The surface this binder covers is a helical face of bacterial ribonuclease 3, an enzyme that cuts double-stranded RNA. Greasy side chains run along its middle, and charged ones of both signs lie around them. Every structure and every verdict on stability here is computed, and no experiment stands behind them.

Target, ribonuclease 3: MGFAQKTLQITFNDIELLVTAFTHRSYLNEHRKSTSEHNERMEFLGDAVLELVVTEHLYLAYDEPEGVLTNWRSSMVRTESIGAAAQKLGFEEYLRLSRGEKRGSERARQQILANSFEAVTGAIYLDQGYVVSKKFIEDNILVNLAEVLKTGSWMDAKSRLQELSQSEENETPTYKVLEEDGPDHEKQFTVGVFIKNDLRGKGSGPSKQDAQQKAAEEALKKYD
Starting binder, 86 residues: QAEALRERIAALKRILRALIKELRPLLEQIARLFRSGNPEDEGELERLIQEARRVLARIRRVMKEIGAVRRELEEAEEENDDDDDH

Backbone model:
Amino acid sequence: MGFAQKTLQITFNDIELLVTAFTHRSYLNEHRKSTSEHNERMEFLGDAVLELVVTEHLYLAYDEPEGVLTNWRSSMVRTESIGAAAQKLGFEEYLRLSRGEKRGSERARQQILANSFEAVTGAIYLDQGYVVSKKFIEDNILVNLAEVLKTGSWMDAKSRLQELSQSEENETPTYKVLEEDGPDHEKQFTVGVFIKNDLRGKGSGPSKQDAQQKAAEEALKKYD
Amino acid sequence: QAEALRERIAALKRILRALIKELRPLLEQIARLFRSGNPEDEGELERLIQEARRVLARIRRVMKEIGAVRRELEEAEEENDDDDDH
């Protein structure tokens, strides 16, 4: 399988581990129950290896406040971040899914991609050991740590705005829905963020939370 | 109060290091049994996976506790600043 060598830069001893890692449970029938169990065990093993590598890297290598380290960890290992890493590596083309799962929502797709990242990590660990699996995690999850630390991007925009408005202005931001458009299944929200009753930013998105983050992002630019 | 909280964080970090040292050999044992594929090992493989799950859950609990204690420390340091204004 050229993917393993070209993209993962790994020559597998047992390529069937990688095939199993890409085979979602919804694709397997009753006659392949052992394969489904192997996939689930690979996900667990990958989750454990990921936890071990990230925790060791952050909590043992850096002398930062532990609450900050917890937030850094969250930004790198949450479902959206792991799923994005899998997507960037092109995992979606190799996933074996049922037709029902292929038609799923974007949120469901991100969860499947995140699970596949863990399963592939487990396959690498089983085939190549800890050192190779650690490098895989470092290259694909931890790779932007220095930039994340420098820019503060690990903090979500709402949390960062709350800290800045409290420290600079002794106020707490408030959010109001300004506009709500579109059909129910394609709803678009426009939200404004206010500090001292002054409109500081607006944002739009498919949910109130997404719109609030966009509004906070705009407001943060005014502190630059 | 702040000193006690810093000591608590240091203690939690020692526990975290010990749990990491416990988890690694469990994962290696799981990997060996998984690769061998011996049906006679299926019971032991499941036992090791459950033990590893327990250790992983403890790691996550300790990290959550570190975060909670750190928030308390930040509050304690702010109260000390307010006391100086009096």

The binder lays two helices on this face. Helix 1 sets Leu16, Ile20, Leu27 and Phe34 against it, and helix 2 sets Ile49, Leu56 and Met63. Between them they meet the target's Phe44, Leu45, Ala48, Leu52, Thr55 and Tyr59. At the charged edges, binder Glu42 and Glu46 pair with target Arg41, binder Arg60 with target Asp47 and Glu51, and binder Lys13 with target Glu66. Each candidate below is compared with the parent, meaning the best design so far.

What happens if Arg24 to Ala, in helix 1, is combined with Ala52 to Met, in helix 2? In the parent, Arg24 lies against target Leu52 and Tyr130, and Ala52 against target Phe44.

Prediction: this candidate is predicted to destabilize the complex strongly, so the parent stays. Ala24 has no steady contact with the target, while Met52 adds Ala48 to Phe44. The lost reach of Arg24 may contribute, but the pair cannot be separated.

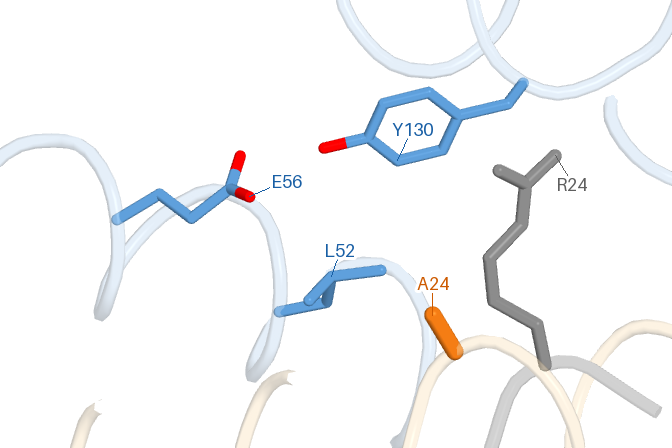
Arg24 to Ala, old side chain gray and new one orange, with target Leu52, Glu56 and Tyr130 in blue. Throughout, dashed lines are the polar contacts of just the one model drawn; some don't hold up in repeat predictions, and the text doesn't count them.

Does Ala52 to Met fare differently alongside Arg70 to Trp? Arg70, late in helix 2, rests on target Gly67; Ala52 touches target Phe44.

Prediction: the complex is predicted to be about as stable as before, and the parent is kept. Met52 now meets target Phe44, Leu45 and Ala48, and Trp70 still rests on Gly67. Binder Leu23 and Leu27 each lose a contact, which may offset what methionine gains.

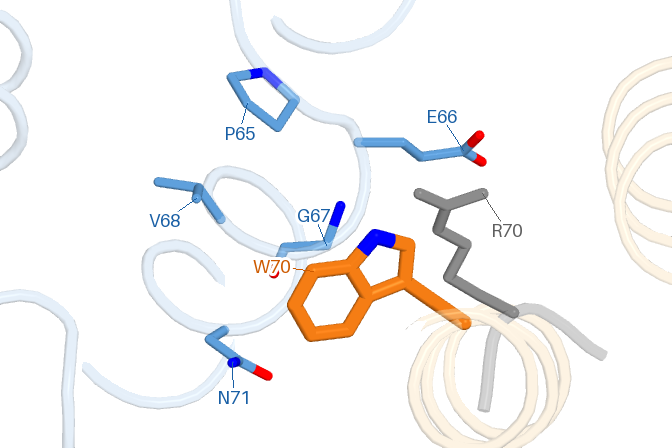
Arg70 to Trp, with target Pro65, Glu66, Gly67, Val68 and Asn71.

What if three contact residues change together: Leu27 to Met, Glu42 to Arg and Arg60 to Gln? Leu27 packs against target Leu45, Ala48 and Tyr125. Glu42 pairs with target Arg41, though it also sits near the like-charged Glu37. Arg60 pairs with target Asp47 and Glu51, with Arg73 nearby.

Prediction: a large loss; the candidate is predicted to destabilize the complex, and the parent stands. The model does not settle on a reliable arrangement, so there are no new contacts to read. Charge is a likely factor, since Arg42 would face target Arg41 and Gln60 cannot form a salt bridge.

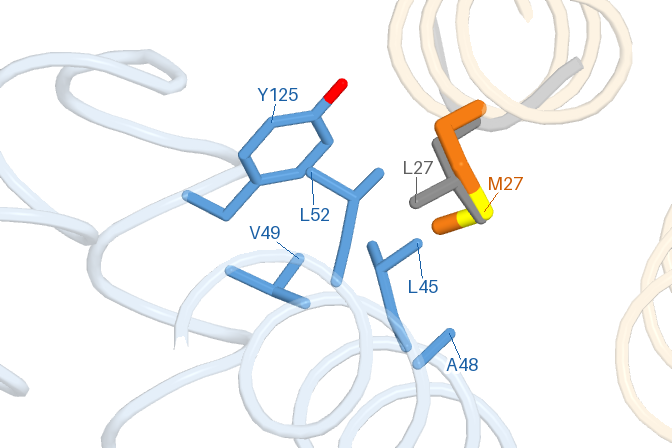
Leu27 to Met, laid onto the earlier design's pose, with target Leu45, Ala48, Val49, Leu52 and Tyr125.

Can Ala52 to Met work beside Val69 to Thr? Ala52 touches target Phe44, while Val69 makes no steady contact with the target.

Prediction: it is predicted to destabilize the complex by a wide margin, and the parent remains. Met52 touches target Phe44 and Ala48; Thr69, like the valine, touches nothing steadily. These contacts do not explain so large a drop.

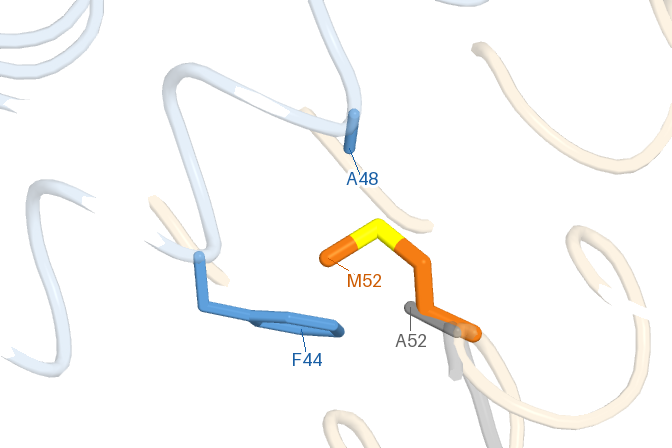
Ala52 to Met, with target Phe44 and Ala48.

How does the interface take Ile9 to Leu, early in helix 1, with Ile49 to Trp in helix 2? Ile9 packs on target Glu66, and Ile49 on target Arg41 and Phe44.

Prediction: strong destabilization is predicted, and neither edit is carried forward. Leu9 loses its steady contact, while Trp49 keeps both of its own and binder Leu56 gains Phe44. Tryptophan's bulk may fit poorly here, though the contact list does not show it.

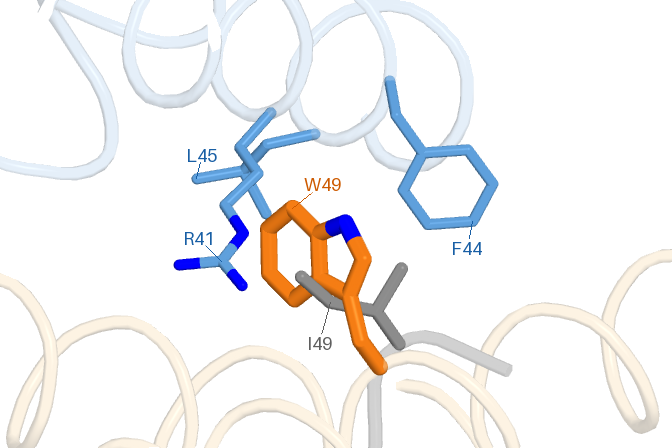
Ile49 to Trp, with target Arg41, Phe44 and Leu45.

Would more polar groups on helix 2 help, through Ile59 to Tyr, Met63 to Tyr and Arg70 to Asn? Ile59 only grazes target Glu51, Met63 packs on target Thr55, Tyr59 and Arg73, and Arg70 rests on Gly67.

Prediction: the candidate is predicted to destabilize the complex, and the parent holds. Tyr59 of the binder gains Glu51 and Thr55, including a hydrogen bond to Thr55. Tyr63, however, gives up Thr55 and target Tyr59 for Thr70 and Arg73, and Asn70 hardly reaches Gly67. The new hydrogen bond may not repay the lost packing.

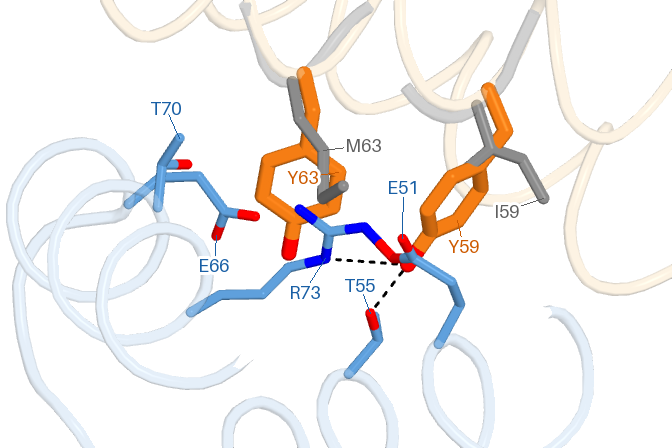
Met63 to Tyr and Ile59 to Tyr, the old binder laid onto the new pose, with target Glu51, Thr55, Glu66, Thr70 and Arg73.

What do three conservative-looking edits do: Arg24 to Met, Glu28 to Asp and Leu56 to Phe? Arg24 touches target Leu52 and Tyr130, Glu28 hydrogen-bonds to target Tyr125 through its backbone, and Leu56 packs on target Ala48 and Glu51.

Prediction: they are predicted to destabilize the complex strongly, and the parent stays in place. Met24 and Phe56 touch the same target residues as before, and Asp28 still hydrogen-bonds to Tyr125, though no longer through its backbone. The contacts leave the size of the loss unexplained.

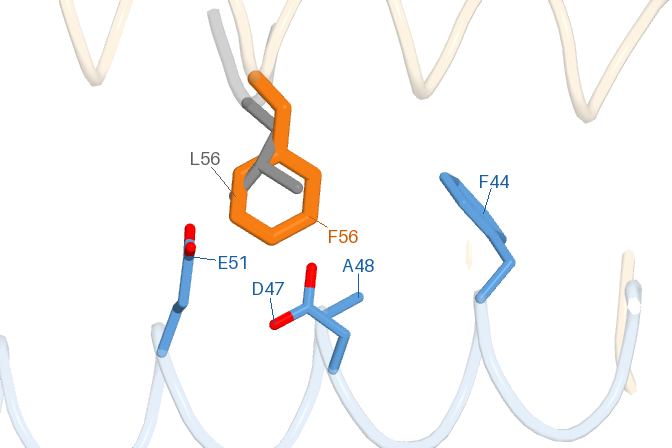
Leu56 to Phe, with target Phe44, Asp47, Ala48 and Glu51.

Can Glu42 to Ala be tolerated if Met63 to Phe supplies an aromatic ring? Glu42 pairs with target Arg41 near Glu37, and Met63 packs on target Thr55, Tyr59 and Arg73.

Prediction: no; the complex is predicted to be far less stable, and the parent is retained. Ala42 touches nothing steadily, and binder Glu46 loses its salt bridge to Arg41 as well. Phe63 exchanges target Tyr59 for Thr70. Leaving Arg41 without a negative partner is a plausible cause.

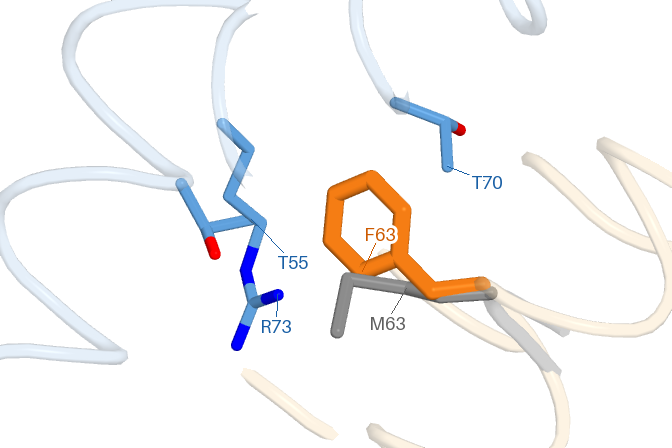
Met63 to Phe, the old binder laid onto the new pose, with target Thr55, Thr70 and Arg73.

What if two arginines are trimmed at once, Arg24 to Ala and Arg70 to Ala? Arg24 lies on target Leu52 and Tyr130, and Arg70 on target Gly67.

Prediction: this candidate is predicted to stabilize the complex, and both edits pass into a new parent. Ala24 only grazes target Leu52 and Tyr125, while Ala70 packs on Glu66. Binder Ile20 gains Thr55 and Leu27 gains Val49. Smaller side chains may let these neighbors pack better, but the gain belongs to the pair.

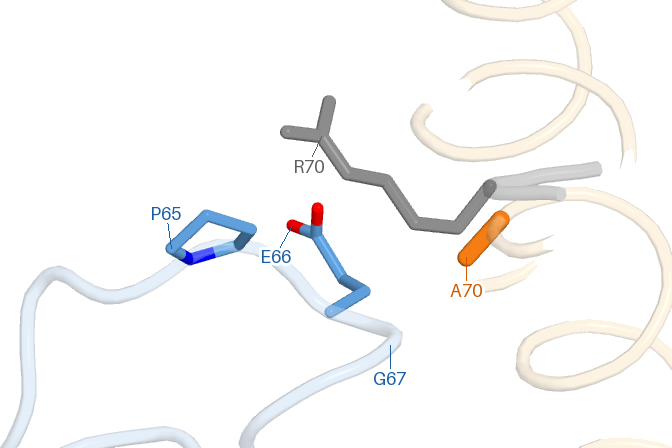
Arg70 to Ala, with target Pro65, Glu66 and Gly67.

Starting from that parent, what do Ile20 to Leu, Met63 to Leu and Glu75 to Asp do? Ile20 packs on target Leu52, Thr55 and Glu56, Met63 on target Tyr59 and Arg73, and Glu75 has no steady contact.

Prediction: the three together are predicted to stabilize the complex, and all become part of the parent. Leu20 keeps Leu52 and Thr55 but drops Glu56; Leu63 holds Tyr59 and Arg73 and adds Thr55. Asp75 still touches nothing. Leucine's compact greasy side chain probably suits position 63, though no edit is tested alone.

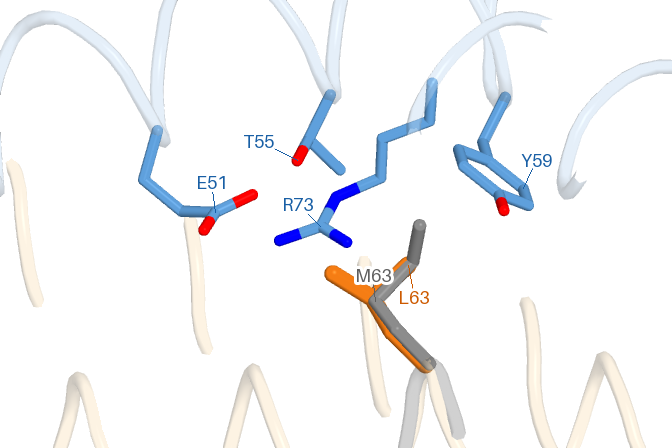
Met63 to Leu, with target Glu51, Thr55, Tyr59 and Arg73.

How does Ile49 to Trp behave when Arg53 to Gly comes with it? Ile49 packs on target Arg41 and Phe44, and Arg53 also lies on Phe44.

Prediction: the complex is predicted to be destabilized, so the parent is unchanged. Trp49 keeps both contacts, Gly53 barely reaches Phe44, and binder Phe34 loses Arg41. Glycine has no side chain to cover Phe44, which may be part of the cost.

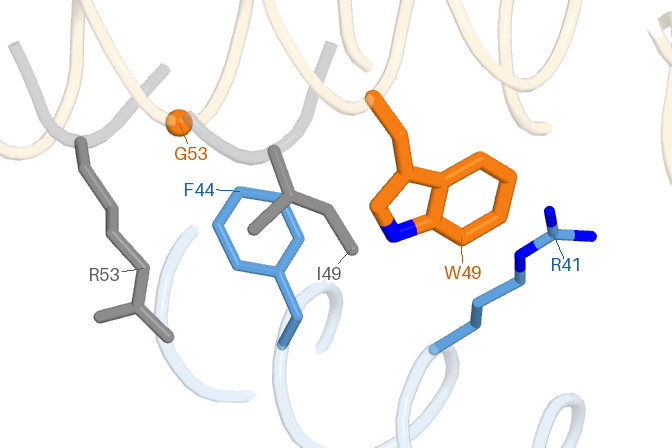
Ile49 to Trp and Arg53 to Gly, with target Arg41 and Phe44.

Can larger groups fill in, through Ala24 to Ile, Leu45 to Trp and Leu63 to Arg? Ala24 grazes target Leu52 and Tyr125, binder Leu45 packs on target Arg41, and Leu63 packs on target Thr55, Tyr59 and Arg73.

Prediction: the set is predicted to destabilize the complex, and the parent goes on unaltered. Ile24 packs on Leu52, and Trp45 keeps Arg41. Arg63 gains a salt bridge to Glu51 but loses Thr55 and comes close to Arg73, whose like charge may work against it. Binder Glu46 also loses its salt bridge to Arg41.

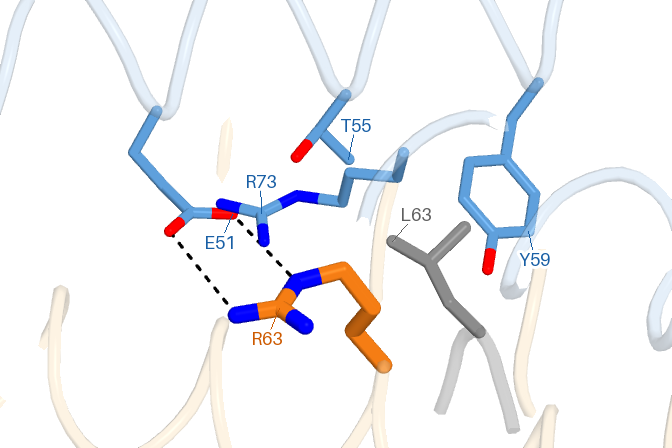
Leu63 to Arg, with target Glu51, Thr55, Tyr59 and Arg73.

What if Ala52 to Met joins two edits away from the contacts, Glu7 to Ala and Arg32 to Val? Ala52 packs on target Phe44; the other two have no steady contact.

Prediction: destabilization is predicted, and the parent is kept. Met52 reaches target Phe44, Leu45 and Ala48, while Ala7 and Val32 stay clear of the target. Elsewhere, Leu27 loses Ala48, Phe34 loses His38 and Arg35 loses Leu126. The longer methionine may displace its neighbors.

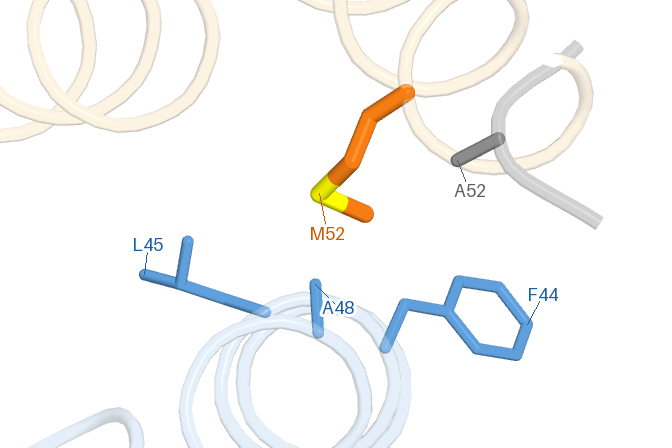
Ala52 to Met, with target Phe44, Leu45 and Ala48.

Does the far end respond to Ile9 to Leu, Ala10 to Lys and Ala70 to Trp? Ile9 and Ala70 both pack on target Glu66, and Ala10 touches nothing steadily.

Prediction: little change in stability is predicted, so the parent stays. Trp70 packs on target Pro65 and Gly67, while Leu9 and Lys10 only graze Glu66. Binder Lys13 loses its salt bridge to Glu66, which may cancel the tryptophan's new contacts.

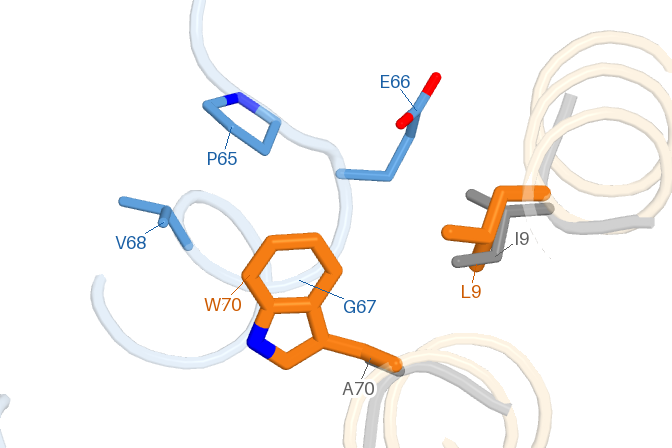
Ala70 to Trp and Ile9 to Leu, the old binder laid onto the new pose, with target Pro65, Glu66, Gly67 and Val68.

What follows from making one end greasier, with Glu28 to Ile, Phe34 to Leu and Glu42 to Met? Glu28 makes a backbone hydrogen bond to target Tyr125. Phe34 packs on target His38, Arg41, Met42 and Leu126, and Glu42 pairs with Arg41 near Glu37.

Prediction: the candidate is predicted to destabilize the complex, and none of it is adopted. Ile28 grazes Tyr125 without the hydrogen bond, Leu34 keeps only Arg41 and Leu126, and Met42 barely meets Arg41. An uncharged methionine cannot replace the salt bridge, a likely part of the loss.

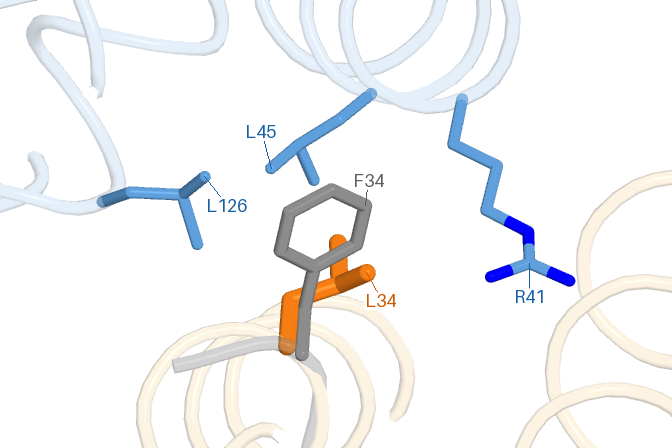
Phe34 to Leu, the old binder laid onto the new pose, with target Arg41, Leu45 and Leu126.

Could Phe34 to Tyr do better, together with Glu28 to Phe and Ala52 to Leu? Phe34 packs on target His38, Arg41, Met42 and Leu126, Glu28 makes its backbone hydrogen bond to Tyr125, and Ala52 touches Phe44.

Prediction: the complex is predicted to lose stability, and the parent survives. Tyr34 gains a hydrogen bond to target Glu37 but loses His38. Phe28 keeps the backbone bond, and Leu52 of the binder adds Ala48 to Phe44. Most contacts persist or grow, so they do not explain the loss.

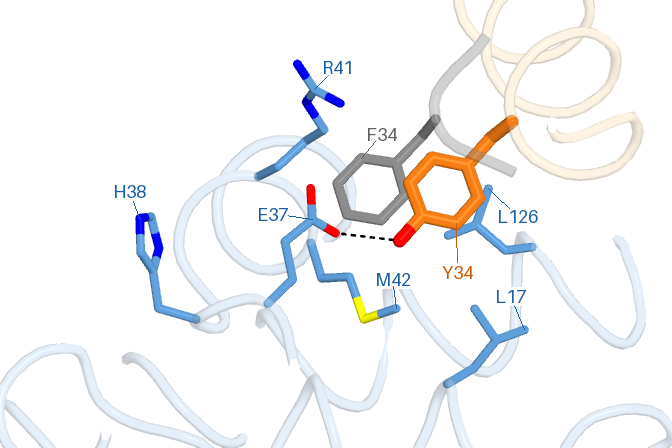
Phe34 to Tyr, with target Leu17, Glu37, His38, Arg41, Met42 and Leu126.

And what if Ala70 to Trp is paired with Arg17 to Met? Arg17, in helix 1, packs on target Leu60, and Ala70 on target Glu66.

Prediction: stability is predicted to stay about level, so the parent is not replaced. Met17 moves to target Tyr59, and Trp70 packs on Pro65 and Gly67. Binder Lys13 gains Tyr59 while Leu63 loses it, so the exchanges may roughly balance.

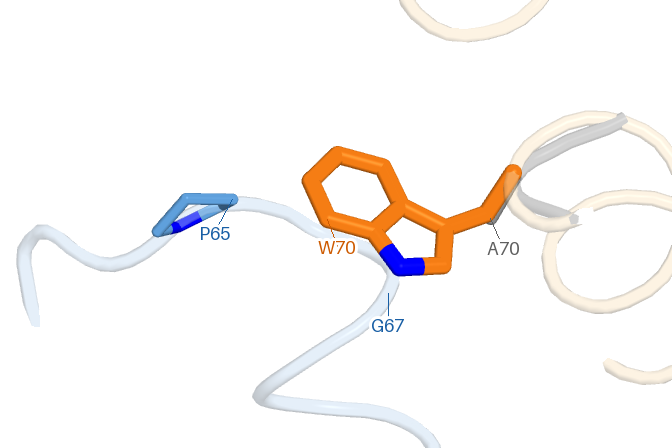
Ala70 to Trp, the old binder laid onto the new pose, with target Pro65 and Gly67.

The best design overall is therefore the parent carrying Ile20 to Leu, Arg24 to Ala, Met63 to Leu, Arg70 to Ala and Glu75 to Asp, predicted to be more stable in complex than the start.

Final binder: QAEALRERIAALKRILRALLKELAPLLEQIARLFRSGNPEDEGELERLIQEARRVLARIRRVLKEIGAVARELEDAEEENDDDDDH

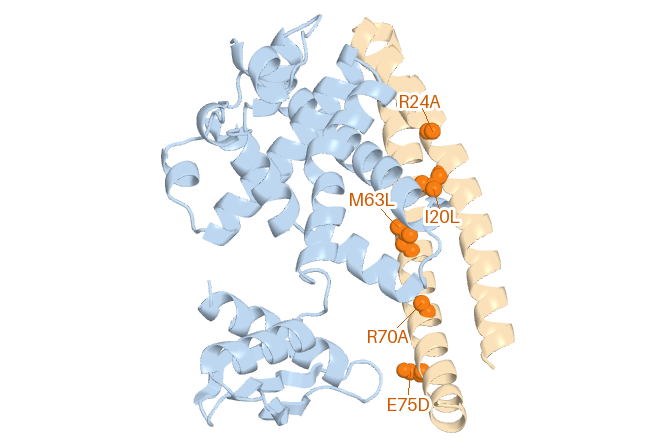
The whole final complex, target pale blue and binder pale orange, with the side chains that differ from the start as orange spheres.

What does this target want from a binder? The predictions favor a greasy core: leucine at 20, 27, 56 and 63, isoleucine at 49 and phenylalanine at 34. Tyrosine, phenylalanine or arginine at 63, tryptophan at 49, and leucine or tyrosine at 34 appear only in losing candidates, always with other edits. Around that core, charge should oppose charge. Glutamate at 42 faces target Arg41, and arginine, alanine and methionine there all accompany losses; arginine at 60 answers Asp47 and Glu51. Small residues seem to serve at 24 and 52: alanine at 24 belongs to one clear gain but also one large loss, and methionine at 52 never brings a gain. Position 70 looks forgiving, since alanine shares in a gain and tryptophan changes little. The predictions advise against bulk added for its own sake, and against counting contacts as proof, because several losing candidates keep or add them.